# Fitting a helical minibinder to a halobacterial response regulator

How does a binder grip a surface where carboxylates sit beside nonpolar side chains? Charged groups are costly to take out of water, whereas hydrocarbon favors burial. This site on a response regulator receiver protein from Halobacteria presents both, along a glutamate-rich helix and its neighboring strand and loops.

Target sequence: MQQSQPTSRRSKETTKRTVLLADDDEEFRETLVIWLASEEGWYVREAADGEDVLSKIDESVDVLVLDRRMPNLSGPEVIDRIDETEFDGDVFVLSAYEADEHLNGDGDRITAYITKPIRREEFLERLETGR

Starting minibinder, 82 residues: SNLSLEEQYEEAEGRVARIKILLIMFERLIAALKRRIAESEDGEDKRELESNLALAQRRYKKWQRRLPEAIAYYEEVAAMLQ

Co-folded model of the target and the binder:
Amino acid sequence: MQQSQPTSRRSKETTKRTVLLADDDEEFRETLVIWLASEEGWYVREAADGEDVLSKIDESVDVLVLDRRMPNLSGPEVIDRIDETEFDGDVFVLSAYEADEHLNGDGDRITAYITKPIRREEFLERLETGR
Amino acid sequence: SNLSLEEQYEEAEGRVARIKILLIMFERLIAALKRRIAESEDGEDKRELESNLALAQRRYKKWQRRLPEAIAYYEEVAAMLQ
Repeated sequence: MQQSQPTSRRSKETTKRTVLLADDDEEFRETLVIWLASEEGWYVREAADGEDVLSKIDESVDVLVLDRRMPNLSGPEVIDRIDETEFDGDVFVLSAYEADEHLNGDGDRITAYITKPIRREEFLERLETGR
Repeated sequence: SNLSLEEQYEEAEGRVARIKILLIMFERLIAALKRRIAESEDGEDKRELESNLALAQRRYKKWQRRLPEAIAYYEEVAAMLQ
């Protein structure tokens, strides 16, 4: 037995990662929320546009899931400014198109690109493994 | 937008279907959360599940309210195609 007394604090500290989901497509974003909420191990936060991402992202976020095209600030624009924040986690970019080579030039920050439409199992596996 | 009437019909039909699917997914999530709460001992973990359940129920009610609006729009566009 790792610990002689169960505490909610220890469970919280050892089991959960925070994901920030950024996509202006509300119905699609709700699907991702449900997939993650059905799993143990995730706290889910949301952003509807790139400015909202920058206002919400910080060192407490472990994973950013970022739609390539959003109003106000696009995915690429968010990535250009993410170093101004305390965020140091993984970045997954969701796109209807294959990865752009120019984004790949900025992509040292990007963990992986995922082409829509994406399946539940693939989404969860990619976030779990970082690949 | 500049969608043709036929494109508007297809989009409206698709939106109704997507909302219906979301409602089913929320029903399953809510049921799963209720089971986990029933199996949980009092404490921070249980309170967190209860907060997640409340949020899921609030989101579910939002989409329940939107479904008849989406259906009404779909029927309006369908009538214009006749």

All structures here are predicted, and every effect on binding is computed from them rather than measured. Each candidate is made from the current lead, initially the starting design, and its mutations carry forward only if it takes over that role.

## 1. E44N+K62N

Both mutations lie in binder helix 2, where Glu44 has no steady partner and Lys62 forms salt bridges with target Glu26 and Glu30. The modelled interface deteriorates sharply. Neither asparagine holds a contact, and the binder shifts. Lost charge pairing is a likely cause, although the two mutations are not separated.

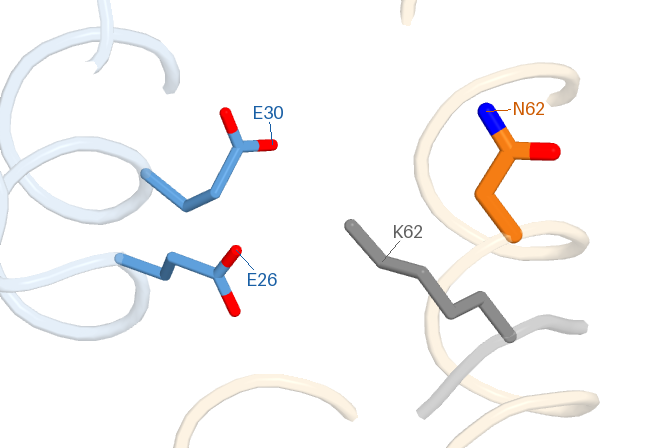
K62N beside target Glu26 and Glu30, with the old side chain gray, the new one orange and target residues blue. Dashes in these pictures mark polar contacts in a single prediction; the discussion ignores those that don't recur across predictions.

## 2. L22V+R36L

In binder helix 1, Leu22 rests against target Glu27 and Glu30, while Arg36 grazes target Ala37 and Glu40. Predicted affinity is far lower. No reliable binding arrangement emerges, so there are no new contacts to interpret, and either mutation could be responsible.

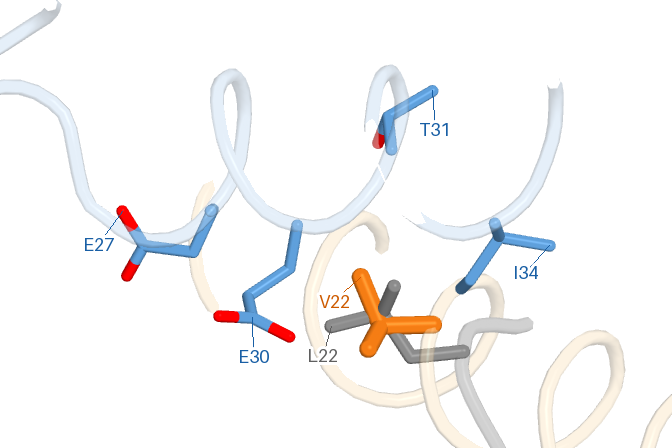
L22V with target Glu27, Glu30, Thr31 and Ile34.

## 3. L29V

Leu29 of binder helix 1 sits against target Ala37. Valine here is predicted to destabilize the complex severely, leaving the binder's placement uncertain. Valine is also nonpolar, but it is shorter and less favorable in a helix, so reach or helix stability may be the problem.

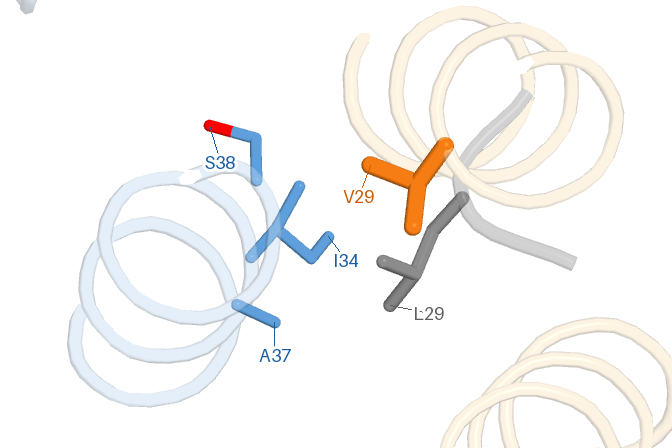
L29V near target Ile34, Ala37 and Ser38.

## 4. E6P+E48K

Binder Glu6, in helix 1, has no lasting target contact. Glu48, in helix 2, forms a salt bridge with target Lys16 and lies against target Tyr43, to which it hydrogen-bonds. Predicted affinity is essentially unchanged, and the current lead stays. Lys48 still leans on both residues, suggesting that contact through the side chain's carbons may matter more than its negative charge.

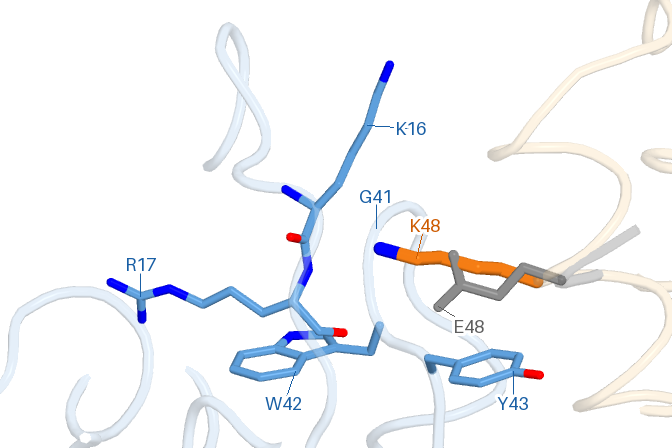
E48K, with the old binder overlaid on the new pose, among target residues including Lys16 and Tyr43.

## 5. I19H+E44S

Binder Ile19, in helix 1, only brushes target Glu27, and binder Glu44 has no regular partner. The modelled interface deteriorates. His19 and Ser44 are just as peripheral, but binder Arg15 loses its salt bridge to Glu27. That indirect loss may explain the result, though it cannot be assigned to either mutation.

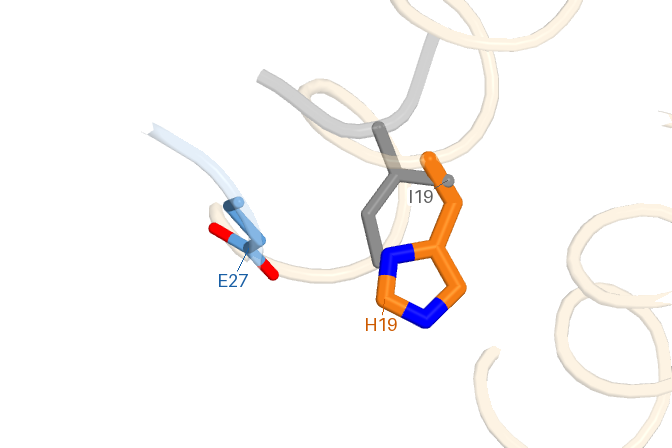
I19H next to target Glu27.

## 6. R36Y

Binder Arg36 makes only glancing contact with target Ala37 and Glu40. With tyrosine in its place, predicted affinity is much lower. Tyr36 finds no steady partner, and the contacts hardly explain so large an effect. Longer-range attraction between arginine and the acidic target may contribute.

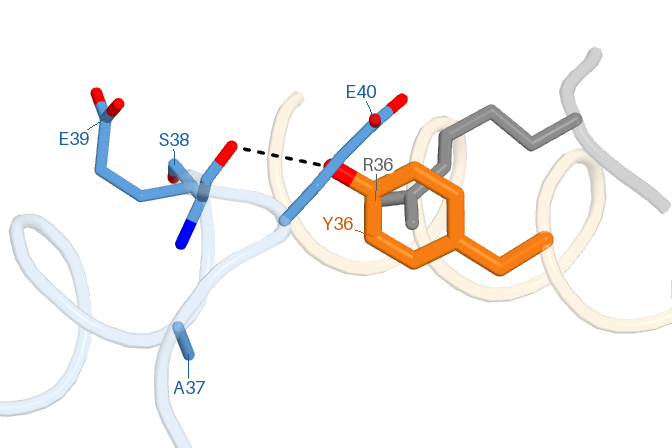
R36Y beside target Ala37, Ser38, Glu39 and Glu40.

## 7. R66K

Arg66 in binder helix 2 forms a salt bridge with target Glu26. The modelled interface is about as good with lysine, and the current lead is retained. Lys66 keeps the bridge, so either positive side chain seems to serve.

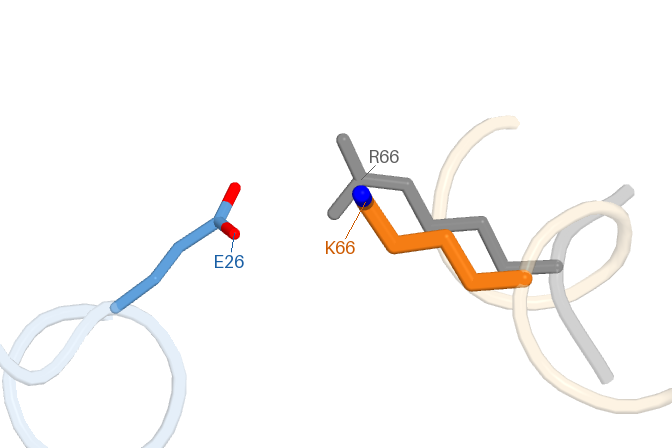
R66K with target Glu26.

## 8. R15E+R18D

Arg15 and Arg18, about a turn apart on binder helix 1, both form salt bridges with target Glu27. Reversing their charges is predicted to destabilize the complex greatly. The binder has no dependable placement, plausibly because the new carboxylates repel Glu27. Each mutation's share is unknown.

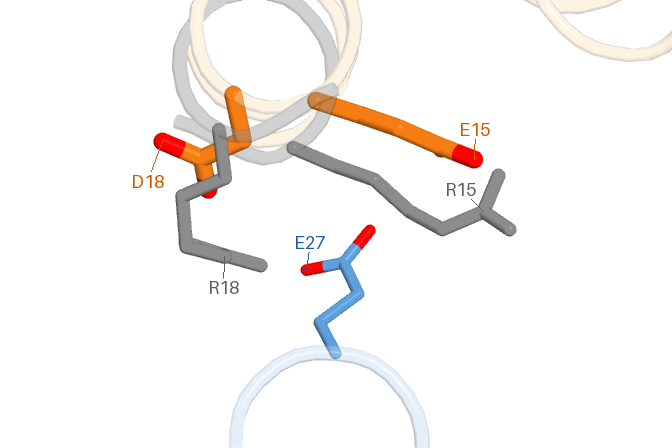
R15E and R18D near target Glu27.

## 9. A32L+R66K

Ala32 in binder helix 1 makes no sustained target contact, while binder Arg66 pairs with target Glu26. The modelled interface improves, and this candidate becomes the current lead, carrying both mutations forward.

Leu32 now reaches target Ser38, whereas Lys66 only skims Glu26. Binder Arg36 gains a hydrogen bond to the Ser38 backbone, and binder Leu29 meets target Ile34. Because R66K alone makes little difference, A32L probably supplies the gain, its longer side chain extending the packing to the end of the target helix.

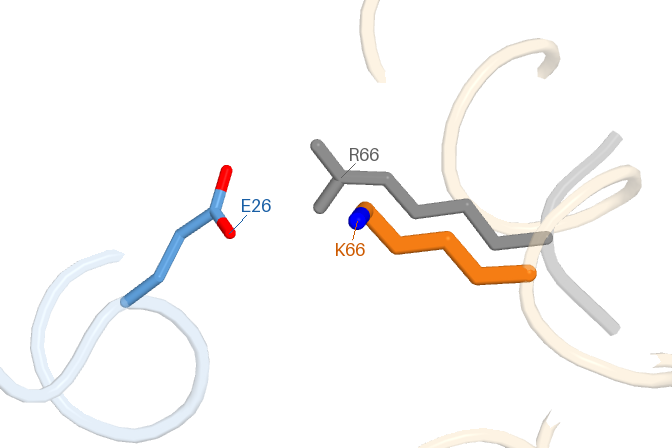
The R66K mutation of this pair, beside target Glu26.

## 10. L22H

Binder Leu22 lies across target Glu27 and Glu30. Histidine gives a far lower predicted affinity. His22 retains only Glu27, the binder moves, and its Met25 leaves target Thr31. Glutamates have hydrocarbon stems beneath their charges, and leucine probably fits these better than a flat, polar ring does.

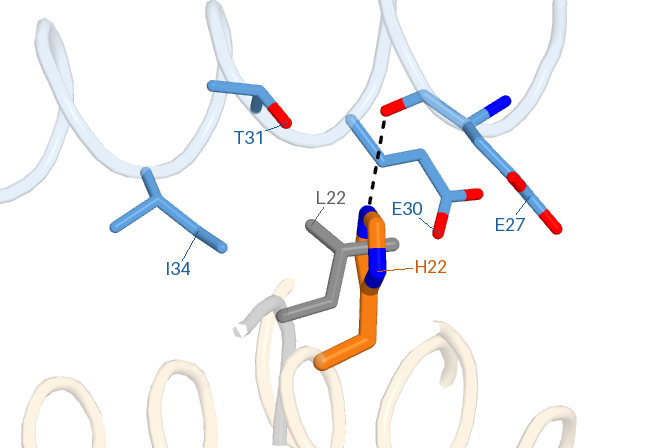
L22H among target Glu27, Glu30, Thr31 and Ile34.

## 11. R59Y

From binder helix 2, Arg59 forms salt bridges with target Glu30 and Glu46. Predicted affinity holds roughly level, so the mutation is not kept. Tyr59 lies against both glutamates and hydrogen-bonds to Glu46. These contacts, along with a new salt bridge from binder Asp45 to target Lys16, may offset the lost charge.

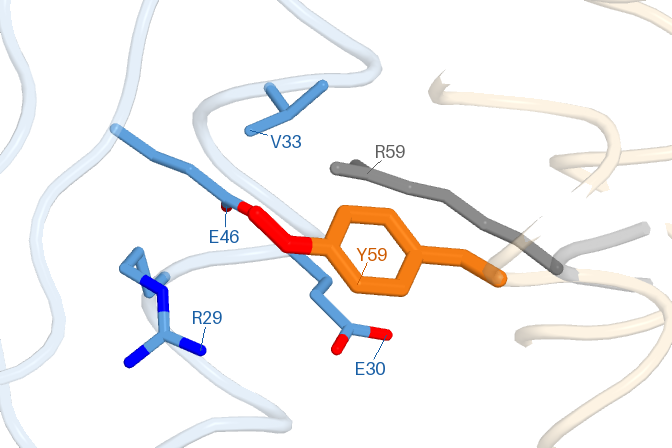
R59Y with target Arg29, Glu30, Val33 and Glu46.

## 12. R36E

In the current lead, binder Arg36 hydrogen-bonds to the backbone of target Ser38 and forms a salt bridge with target Glu40. The modelled interface deteriorates badly. Glu36 makes neither interaction and brings a negative charge close to Glu40. Together with R36Y, this suggests that the position favors a positively charged hydrogen-bond donor.

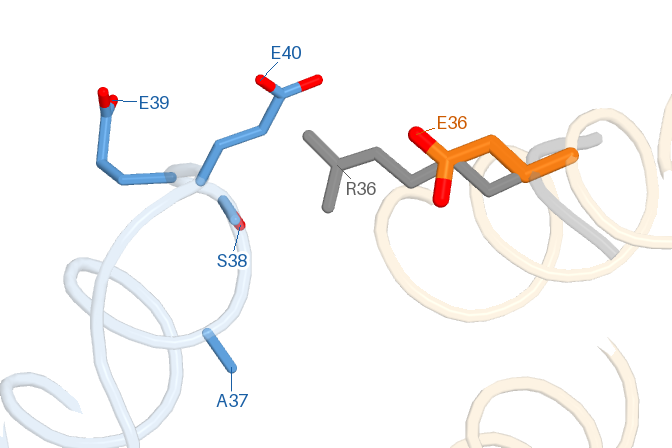
R36E near target Ala37, Ser38, Glu39 and Glu40.

## 13. L29V+K62R

Binder Leu29 touches target Ile34 and Ala37, and binder Lys62 pairs with target Glu26 and Glu30. These mutations are predicted to destabilize the complex strongly, and no trustworthy arrangement remains. Valine is the likelier cause, since it has a similar effect alone in the starting design, but Arg62 may contribute.

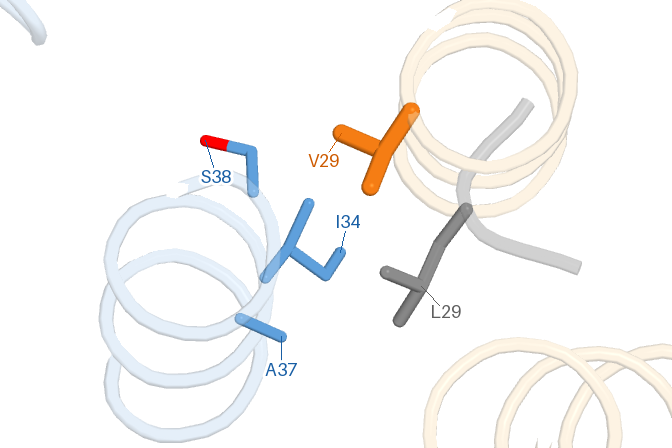
L29V beside target Ile34, Ala37 and Ser38.

## 14. R15V+L32E

Binder Arg15 forms a salt bridge with target Glu27, while binder Leu32 covers target Ser38. Predicted affinity is substantially lower. Val15 scarcely reaches Glu27, Glu32 has no steady contact, and binder Arg36 loses its bridge to target Glu40. Both ends of the helix 1 contact surface suffer, so neither mutation can take sole blame.

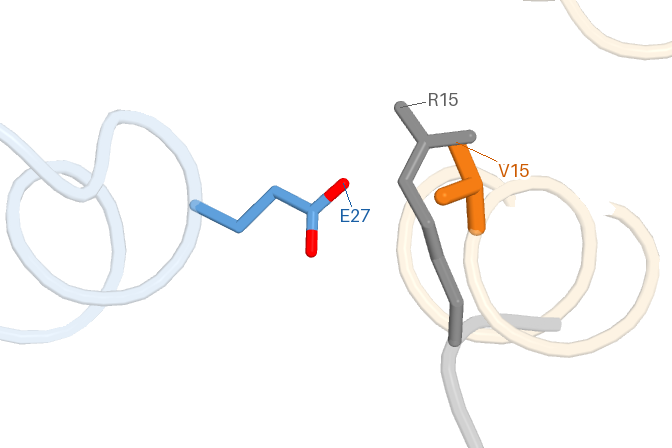
R15V next to target Glu27.

## 15. E48I

Binder Glu48 pairs with target Lys16 and rests on target Tyr43. Predicted affinity is higher with isoleucine, making this candidate the current lead.

Ile48 gives up the salt bridge but nestles against both residues, and binder Glu44 now also meets Lys16. Elsewhere, binder Phe26 gains contact with target Glu30, while binder Met25 loses target Thr31. A nonpolar side chain probably suits the tyrosine ring and lysine stem without the cost of partly burying a charge. This also fits candidate 4, where exchanging one charge for another, alongside E6P, changes little.

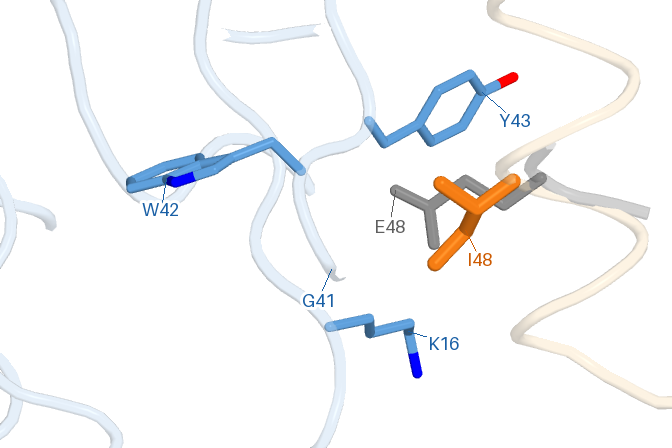
E48I, with the old binder overlaid on the new pose, near target Lys16, Gly41, Trp42 and Tyr43.

## 16. F26N

Phe26, in binder helix 1, spans target Glu30 and Ile34. The modelled interface deteriorates greatly with asparagine. Asn26 touches only Ile34, and a regained salt bridge from binder Lys62 to Glu30 does not compensate. The small amide probably cannot replace the ring's broad nonpolar surface.

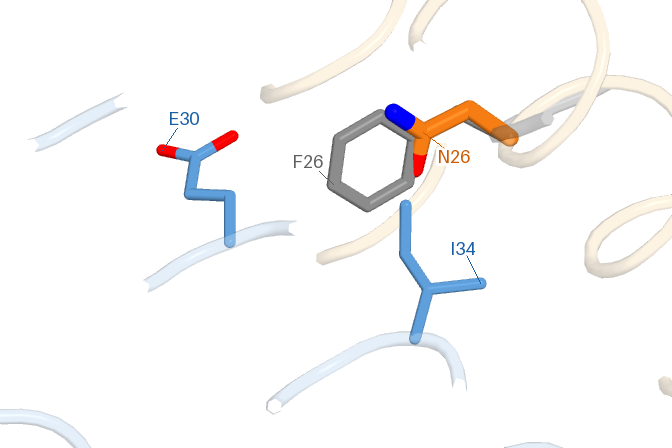
F26N with target Glu30 and Ile34.

## 17. N52K

Asn52, in binder helix 2, touches target Ala37 and Val44 and hydrogen-bonds to the backbone of target Trp42 and Val44. Lysine is predicted to destabilize the complex. It bonds instead to the backbone of target Ala37 and Glu39, and binder Ser51 loses contact with target Tyr43. Asparagine's short amide can both donate and accept hydrogen bonds, which likely matches the strand better than a long side chain that only donates.

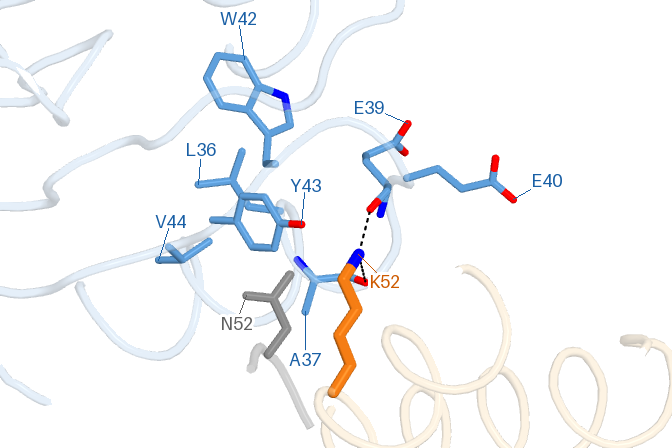
N52K among target residues including Ala37, Glu39, Trp42 and Val44.

## The resulting design and the target's preferences

Candidate 15 is the best overall. It carries A32L+E48I+R66K, and its predicted affinity is far higher than the starting design's.

Final sequence: SNLSLEEQYEEAEGRVARIKILLIMFERLIALLKRRIAESEDGEDKRILESNLALAQRRYKKWQRKLPEAIAYYEEVAAMLQ

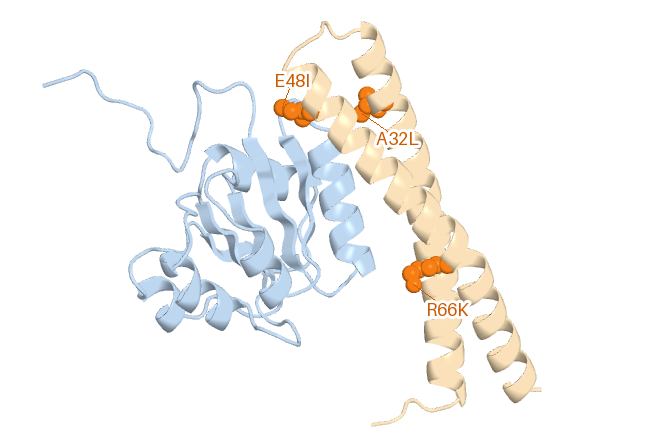
The whole final complex, with the target pale blue, the binder pale orange and side chains that differ from the start as orange spheres.

The predictions favor a nonpolar ridge on binder helix 1, with Leu22, Met25, Phe26, Leu29 and Leu32 following the target helix from Glu27 past Ile34 to Ser38. Arginines flank it: binder Arg15 and Arg18 face target Glu27, and binder Arg36 reaches the backbone of target Ser38.

On binder helix 2, they favor a nonpolar residue at 48 against target Lys16 and Tyr43, and a short amide at 52 for the strand backbone. Binder Leu55 covers target Val33 and Val44, while binder Arg59, Lys62 and Trp63 meet the target's glutamates. There is some latitude, with tyrosine tolerated at 59 and lysine at 66.

The predictions argue against histidine at binder position 22, a small polar residue at 26, valine at 29, tyrosine or glutamate at 36, and lysine at 52. Removing positive charge at 15, 18 or 62 also looks unfavorable, though that evidence comes only from paired mutations.